# Fitting a minibinder to a bacterial tyrosine phosphatase

A binder that covers a mixed protein surface must bury nonpolar side chains while finding partners for the charges and backbone groups it shields from water. This site posed that problem: glutamates and arginines lay among leucines, valines and phenylalanines. The target was a tyrosine protein phosphatase from Alphaproteobacteria, possibly a single domain of it.

Target sequence: MRLTRLDDSDLARLESALDAAGLPYDDVREAGRFFYWSDGPHASFVGLEVFGGDALLRSLVVPLGARGKGLGRRVVETLLVEASESGIERLWLLTTTAEAFFAAIGFEPVARQEAPPAIRTTREFRDLCPASATFMKLDLARNRL

The starting binder had 67 residues, with four strands, a short helix and a C-terminal tail.

Starting sequence: MVLYRRYVRSRDVFIEFVLFKDPNGKYYYLIAFYRDRRGGKVTRWHVNVYEIDEDEADLLELDDVVI

Structure prediction before any mutation:
């Protein structure tokens, strides 16, 4: 699987996929966001908001017609490689429905008070995700030697 | 028994992902981080191993994920 960065001309595809999944998309055109789509006949999408060594993982969508094929796992795995190459040390996310999936990949539930200041300023952390969403963390390898 | 193995590369970093079951029937998800250094030398700098249950292993294959 290859992830290709979306440019501004492709954001309408992302918005349609988020809308179809019942996920928020009001902020996808705001600055500081990086969105990607997977190769193949049924594109999956994922996004990052990057703040130094911290990044918020967001807007992960596997289309209904492509589910049950391990595509969501593959998207996250490929994103971990790109994040590590870019020097990201910690990934953060909020989820209401996928806690067990991300726990299986090694994310741990954490208190919202553990969020770095920059993550606390994100739209996802502040208002787009419900208060019931689980906040989760993955430490990428810190050994940058 | 290896149930799943994948290598993913971006420029100098690559990661090995392994889902496996030990002889006692326990499931593990392993993530091994590698970096190519100058001269083609490969350095492994980190390995995470997560013990998971059968339902969690099934979720990794089922892939019904949106966030």

None of these binders was made or assayed, so every structure and binding effect is a prediction. Each candidate was built from the best design so far, called the current lead, and compared with it.

## The first strand, tail and helix

The swap R6E was predicted to weaken binding. On the binder's first strand, Arg6 had formed a salt bridge with target Glu77 and hydrogen bonds to target Thr78 and the Arg74 backbone. The variant could not be placed reliably on the target. Glutamate cannot donate those hydrogen bonds and would probably be repelled by Glu77, so the starting design remained the lead.

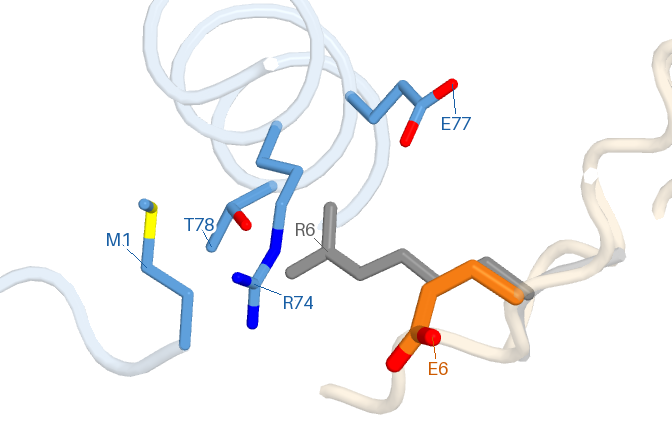
R6E near target Arg74, Glu77 and Thr78, with the old side chain gray, the new one orange and target residues blue. The close-ups each come from a single predicted structure, whose polar contacts are dashed; a bond that most other predictions lack is treated as absent in the text.

I67L, at the tip of the binder's tail, was predicted to be neutral and was not kept. Like isoleucine, leucine nestled against target Leu57, Leu60, Leu93 and Phe102 and made backbone hydrogen bonds with target Ser59 and Leu60. It also reached target Thr95, while some contacts earlier in the tail were lost. This hydrophobic pocket seemed to accept either isomer.

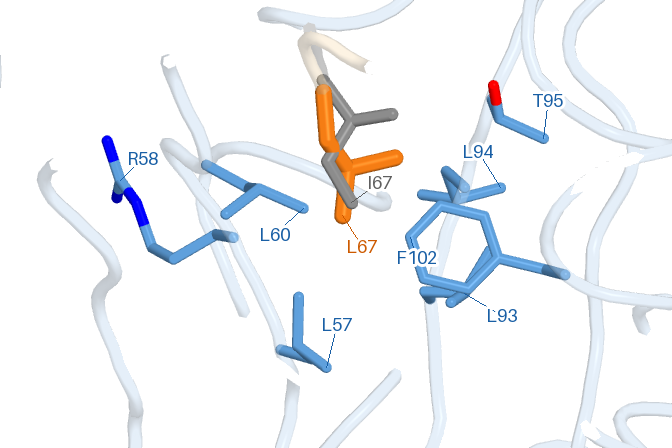
I67L among target Leu57, Leu60, Leu93, Thr95 and Phe102.

For L60Q, the predicted effect was negative. Leu60 of the binder's helix had rested against target Arg73, Phe101, Ala104 and Ile105, and with glutamine there no dependable binding mode emerged. The likely cost was burying a polar amide in a largely nonpolar patch.

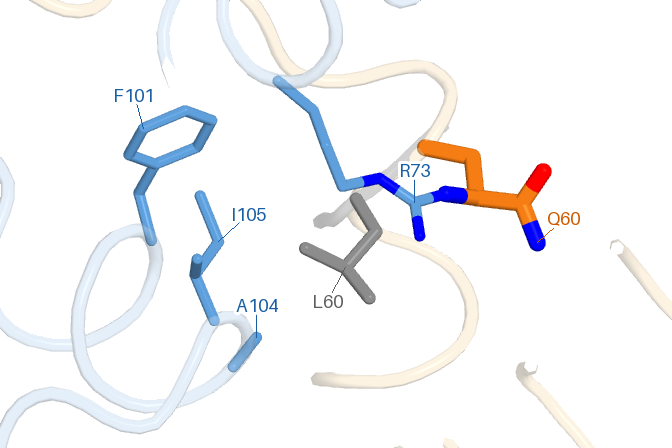
L60Q beside target Arg73, Phe101, Ala104 and Ile105.

## The fourth strand and the helix end

The candidate combining N48R and L62Y was superior by the score and became the current lead. On the binder's fourth strand, Asn48 had only grazed target Asp139, whereas the longer arginine hydrogen-bonded to its backbone and lay against target Leu140. At the end of the binder's helix, Tyr62 gave up the backbone hydrogen bond that leucine had made to target Gly68 and only brushed that loop. The arginine's reach is a plausible source of the gain, but neither swap was tried alone.

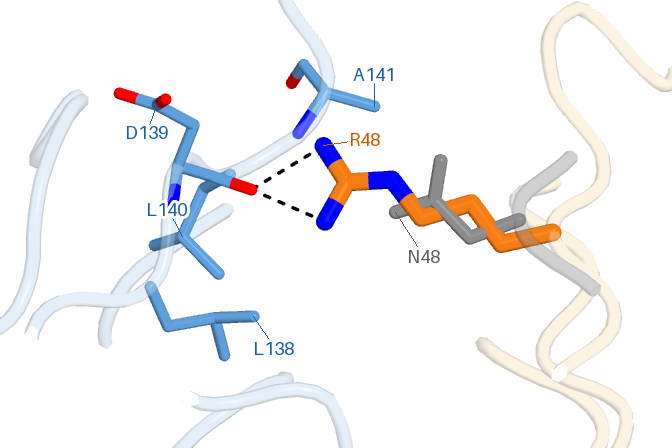
N48R alongside target Leu138, Asp139, Leu140 and Ala141.

H46I, on the same strand, was predicted to be deleterious. Isoleucine touched target Ala141 just as histidine had. Elsewhere, binder Trp45 lost target Asn143, while binder Ile15 and Phe33 regained nonpolar contacts. These small shifts did not explain the decline.

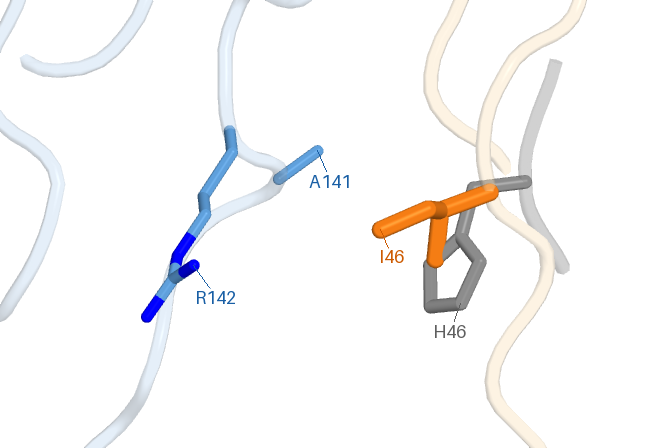
H46I next to target Ala141 and Arg142.

## The sheet against the target helix

S10N with F17W was predicted to weaken binding sharply. Binder Ser10, in a loop, had hydrogen-bonded to target Glu82, and Phe17, on the second strand, had lain across target Glu77, Leu80 and Val81. The variant's position on the target was uncertain. Tryptophan may have been too bulky, although the asparagine could also have contributed.

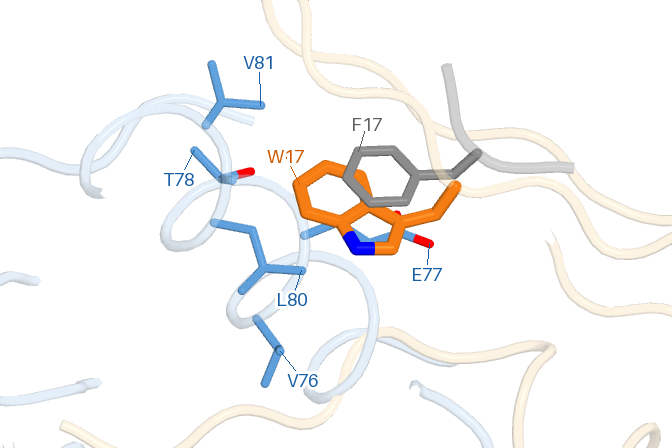
F17W overlaid on the earlier design's pose, near target Glu77, Leu80 and Val81.

The pairing of R6I and F17L was far inferior by the score, and no trustworthy complex was obtained. Isoleucine could not reproduce the salt bridge and hydrogen bonds of binder Arg6, while leucine offered the target helix less surface than a phenyl ring. Either loss might have been enough.

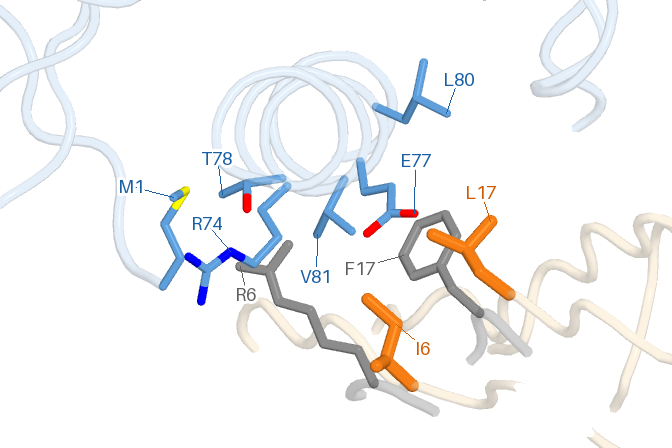
R6I and F17L facing target Arg74, Glu77, Thr78, Leu80 and Val81.

F17Y together with V65E had a strongly negative predicted effect. Val65, in the binder's tail, had sat against target Leu60, Ala98, Phe101 and Phe102, a poor environment for a carboxylate. Tyrosine also added a hydroxyl to the ring at binder position 17. The candidate lacked a well-defined pose, and the two possible costs could not be separated.

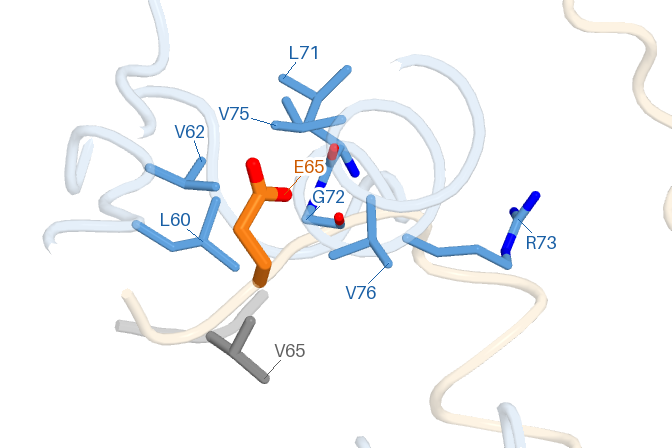
V65E overlaid on the earlier design's pose, near target Leu60, Val62, Gly72 and Arg73.

A candidate carrying Y4F and R35H was predicted to be highly deleterious. On the binder's first strand, Tyr4 had hydrogen-bonded to target Arg73 and Glu77, while Arg35 on the third strand had scarcely reached target Asn143. With no reliable complex to inspect, the missing tyrosine hydroxyl was the likelier cause, though an unproven one.

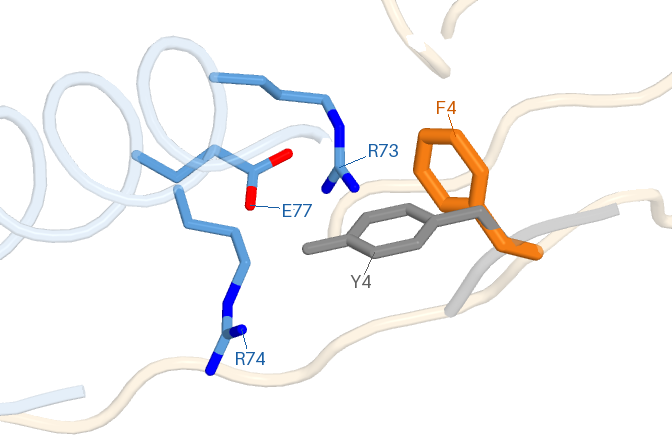
Y4F beside target Arg73, Arg74 and Glu77.

F17I alone was predicted to weaken binding greatly, and it left the binder without a credible placement. This candidate isolated position 17 and showed that hydrophobicity was not sufficient there. A smaller, β-branched side chain probably could not match the flat ring's fit over target Glu77, Leu80 and Val81.

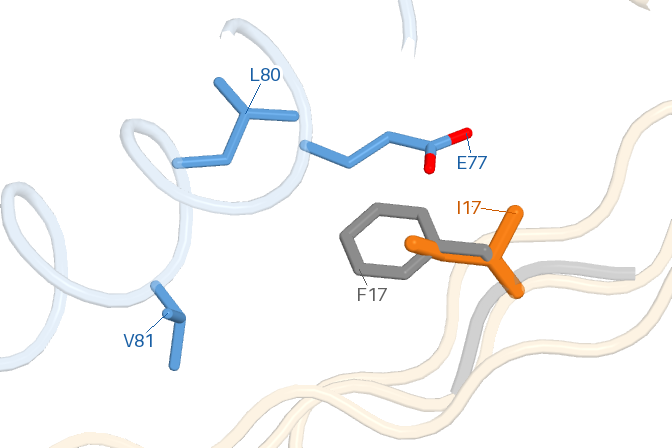
F17I facing target Glu77, Leu80 and Val81.

I15H with V66I was inferior by the score. On the binder's second strand, His15 kept isoleucine's contact with target Val81, but neighbouring Phe17 lost target Leu80 and binder Ser10 lost its hydrogen bond to target Glu82. In the tail, Ile66 still touched target Ala21 but no longer Val61. The fit may have loosened at either site.

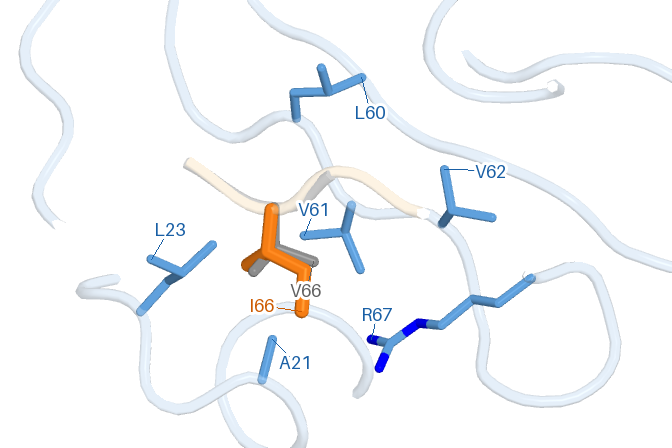
V66I near target Ala21, Leu23, Val61 and Arg67.

For Y4W plus I67V, the predicted effect was severely negative, and the pose was unresolved. Tryptophan replaced the hydroxyl-bearing ring that had bridged target Arg73 and Glu77 with a larger group. Valine shortened the tail side chain that had reached target Leu57, Leu93 and Phe102. The pocket had accepted leucine, so underfilling was possible, but so was disruption at binder position 4.

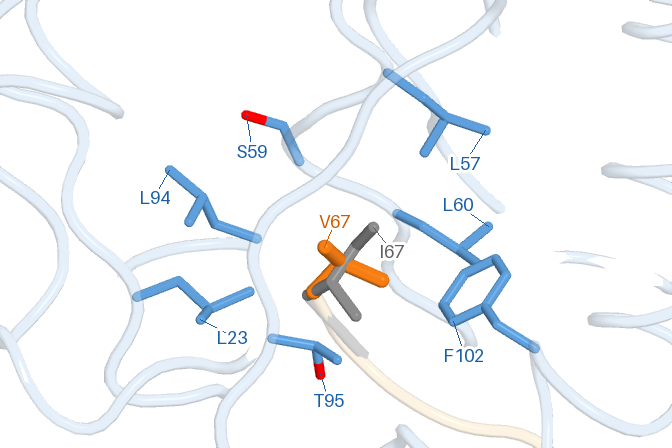
I67V near target Leu57, Ser59, Leu60 and Phe102.

I15E and Y29S together were predicted to be very deleterious, and gave no convincing complex. Glutamate put a charge where binder Ile15 had met target Val81. On the binder's third strand, serine was probably too short to replace Tyr29, which had hydrogen-bonded to target Glu77 and leaned on Ile105. Both swaps could have contributed.

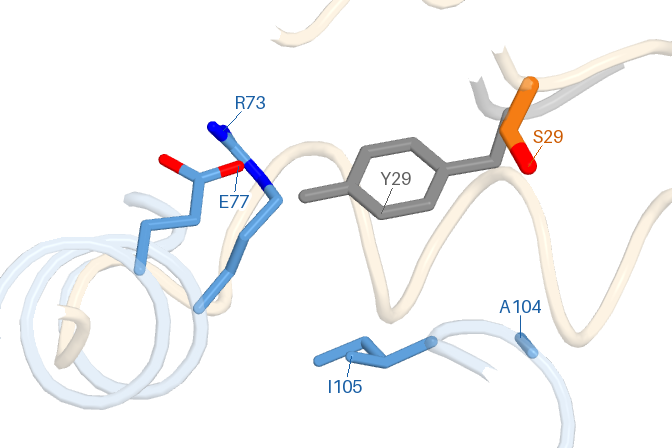
Y29S overlaid on the earlier design's pose, near target Arg73, Glu77 and Ile105.

## The charged edges and the second strand

D12R with H46E was predicted to strengthen binding, and this candidate became the current lead. Asp12, in a binder loop, had sat close to the like charge of target Glu85. Arginine formed a salt bridge with that glutamate and added a backbone hydrogen bond. At binder position 46, glutamate lay against target Arg142, where histidine had met Ala141. Better charge matching at both edges would explain the gain, though the share of each swap was unknown.

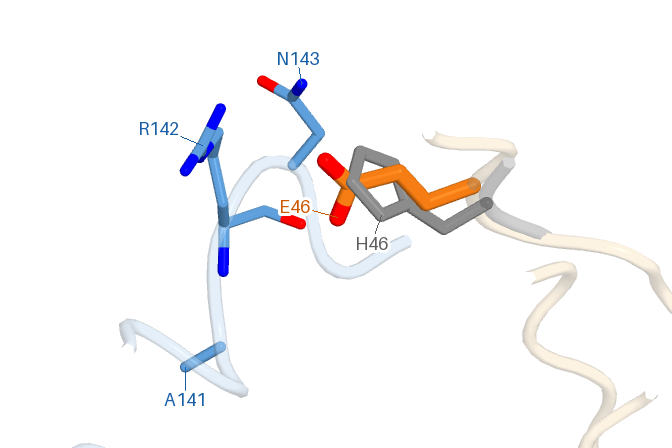
H46E next to target Ala141, Arg142 and Asn143.

The combination of I15V and E46K was inferior by the score. The shorter Val15 kept target Val81 but lost Leu80, as did binder Phe17. Lys46 traded contact with target Arg142 for a hydrogen bond to the target's Leu140 backbone. Thinner hydrophobic coverage, a positive charge near Arg142, or both may have outweighed the new bond.

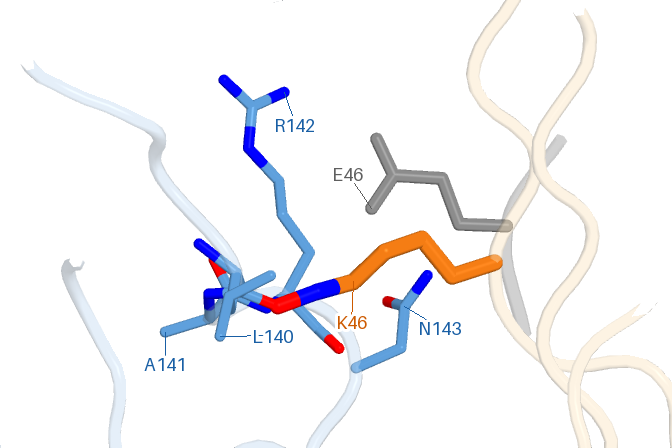
E46K near target Leu140, Ala141, Arg142 and Asn143.

F17Y paired with E61K was predicted to weaken binding markedly, and the binder had no reliable placement. Glu61, in the binder's helix, had made a backbone hydrogen bond to target Gly70, which lysine could in principle keep. Its charge reversal might still have mattered near target Arg73. Tyr17 had now appeared in two poor candidates, casting suspicion on its hydroxyl without isolating it.

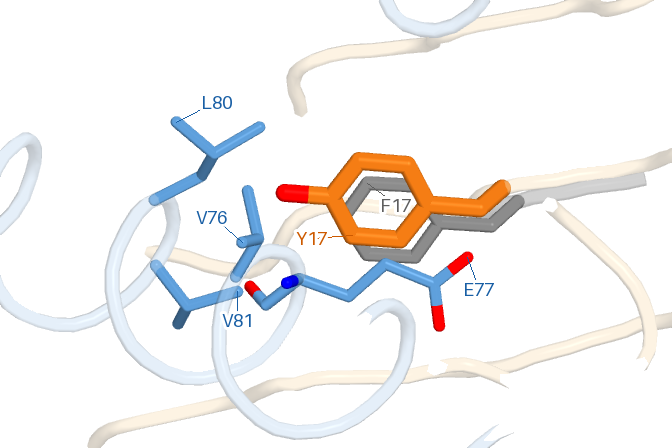
F17Y overlaid on the earlier design's pose, near target Glu77, Leu80 and Val81.

## The tail and the third strand

V66Q was predicted to be neutral and was not adopted. Glutamine preserved the tail's contact with target Val61 and added a hydrogen bond to target Arg67, while binder Glu61 lost its backbone bond to target Gly70. The position evidently tolerated a polar side chain, and the changes may have offset each other.

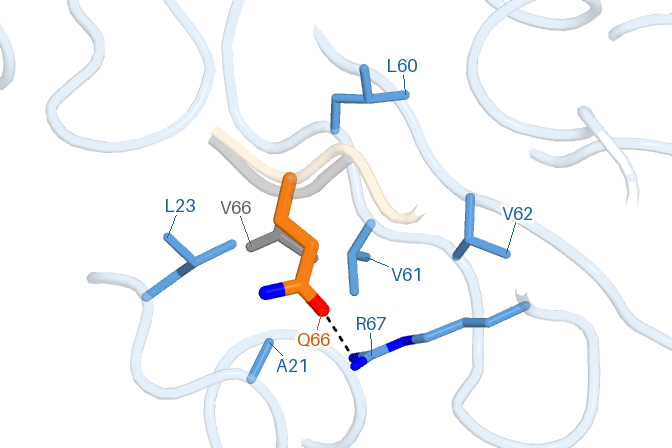
V66Q among target Ala21, Leu23, Val61 and Arg67.

D63G was about level with the lead by the score, so aspartate stayed. Both residues made only glancing contact with target Gly70, and binder Val66 merely shifted from target Val61 to Leu23. By this stage the side chain at binder position 63 seemed to contribute little.

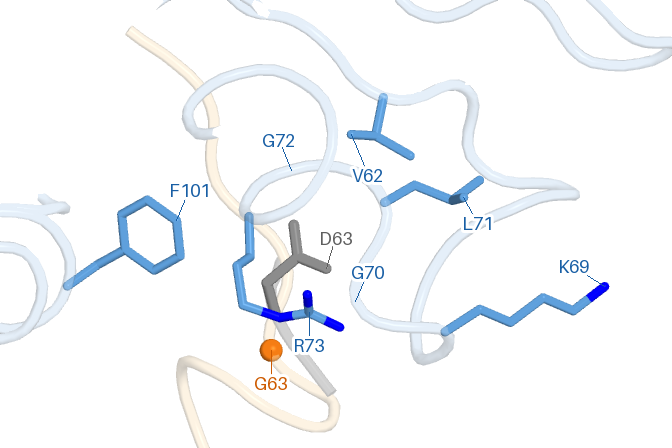
D63G near target Lys69, Gly70, Leu71 and Gly72.

The swap I31Q was predicted to be beneficial and was kept. On the binder's third strand, isoleucine had hardly reached target Ile105, whereas glutamine hydrogen-bonded to that residue's backbone. Binder Tyr4 also settled back against target Glu77, and binder Val65 gained a backbone hydrogen bond with target Val62. The longer amide probably helped by satisfying a backbone group that isoleucine could not.

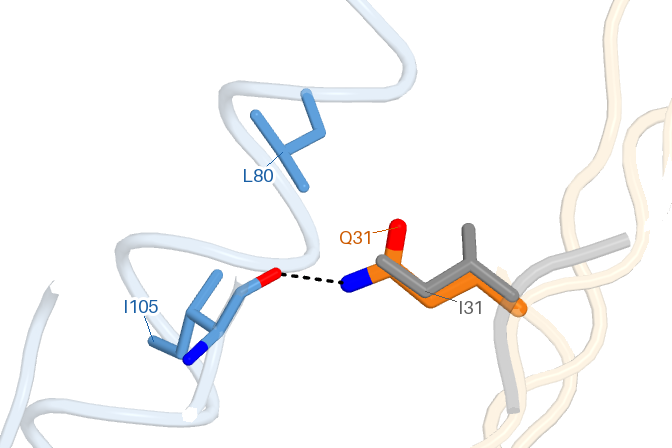
I31Q beside target Leu80 and Ile105.

## The whole interface

The best design carried D12R, I31Q, H46E, N48R and L62Y. It was far superior to the starting binder by the score, and its interface was predicted with confidence.

Final sequence: MVLYRRYVRSRRVFIEFVLFKDPNGKYYYLQAFYRDRRGGKVTRWEVRVYEIDEDEADLLEYDDVVI

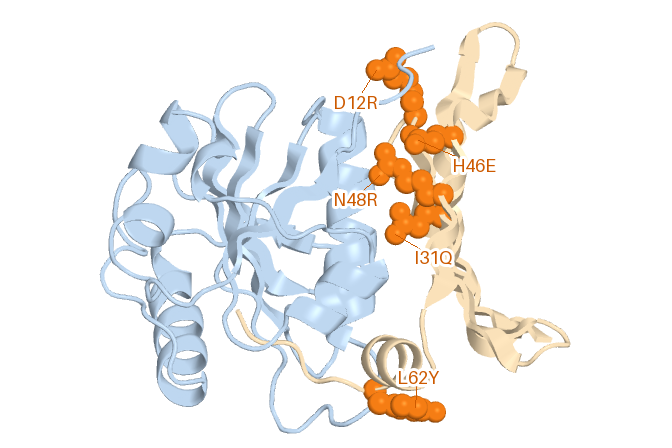
The final complex, with the target pale blue, the binder pale orange and side chains that differ from the start shown as orange spheres.

The predictions favored a polar network around target Glu77, supplied by binder Tyr4, Arg6 and Tyr29. Beside it, they favored phenylalanine at binder position 17 and isoleucine at 15 to cover target Leu80 and Val81. Binder Leu60, Val65 and Ile67 provided further hydrophobic anchors around target Phe101 and Phe102, with leucine serving equally well at 67. The evidence was most direct for Arg6, Phe17 and Leu60, each of which was replaced alone.

At the edges, the predictions favored long side chains able to reach the target backbone, as binder Gln31 did at Ile105 and Arg48 at Asp139. They also favored complementary charge. In the final model, binder Glu46 formed a salt bridge with target Arg142, while target Glu85 made its salt bridge with binder Arg11 and kept only a backbone hydrogen bond with Arg12. Binder positions 63 and 66 showed some tolerance.

The predictions argued against acids facing target Glu77 or Glu85, against polar or charged groups in the hydrophobic anchors, and against every replacement tried for binder Phe17.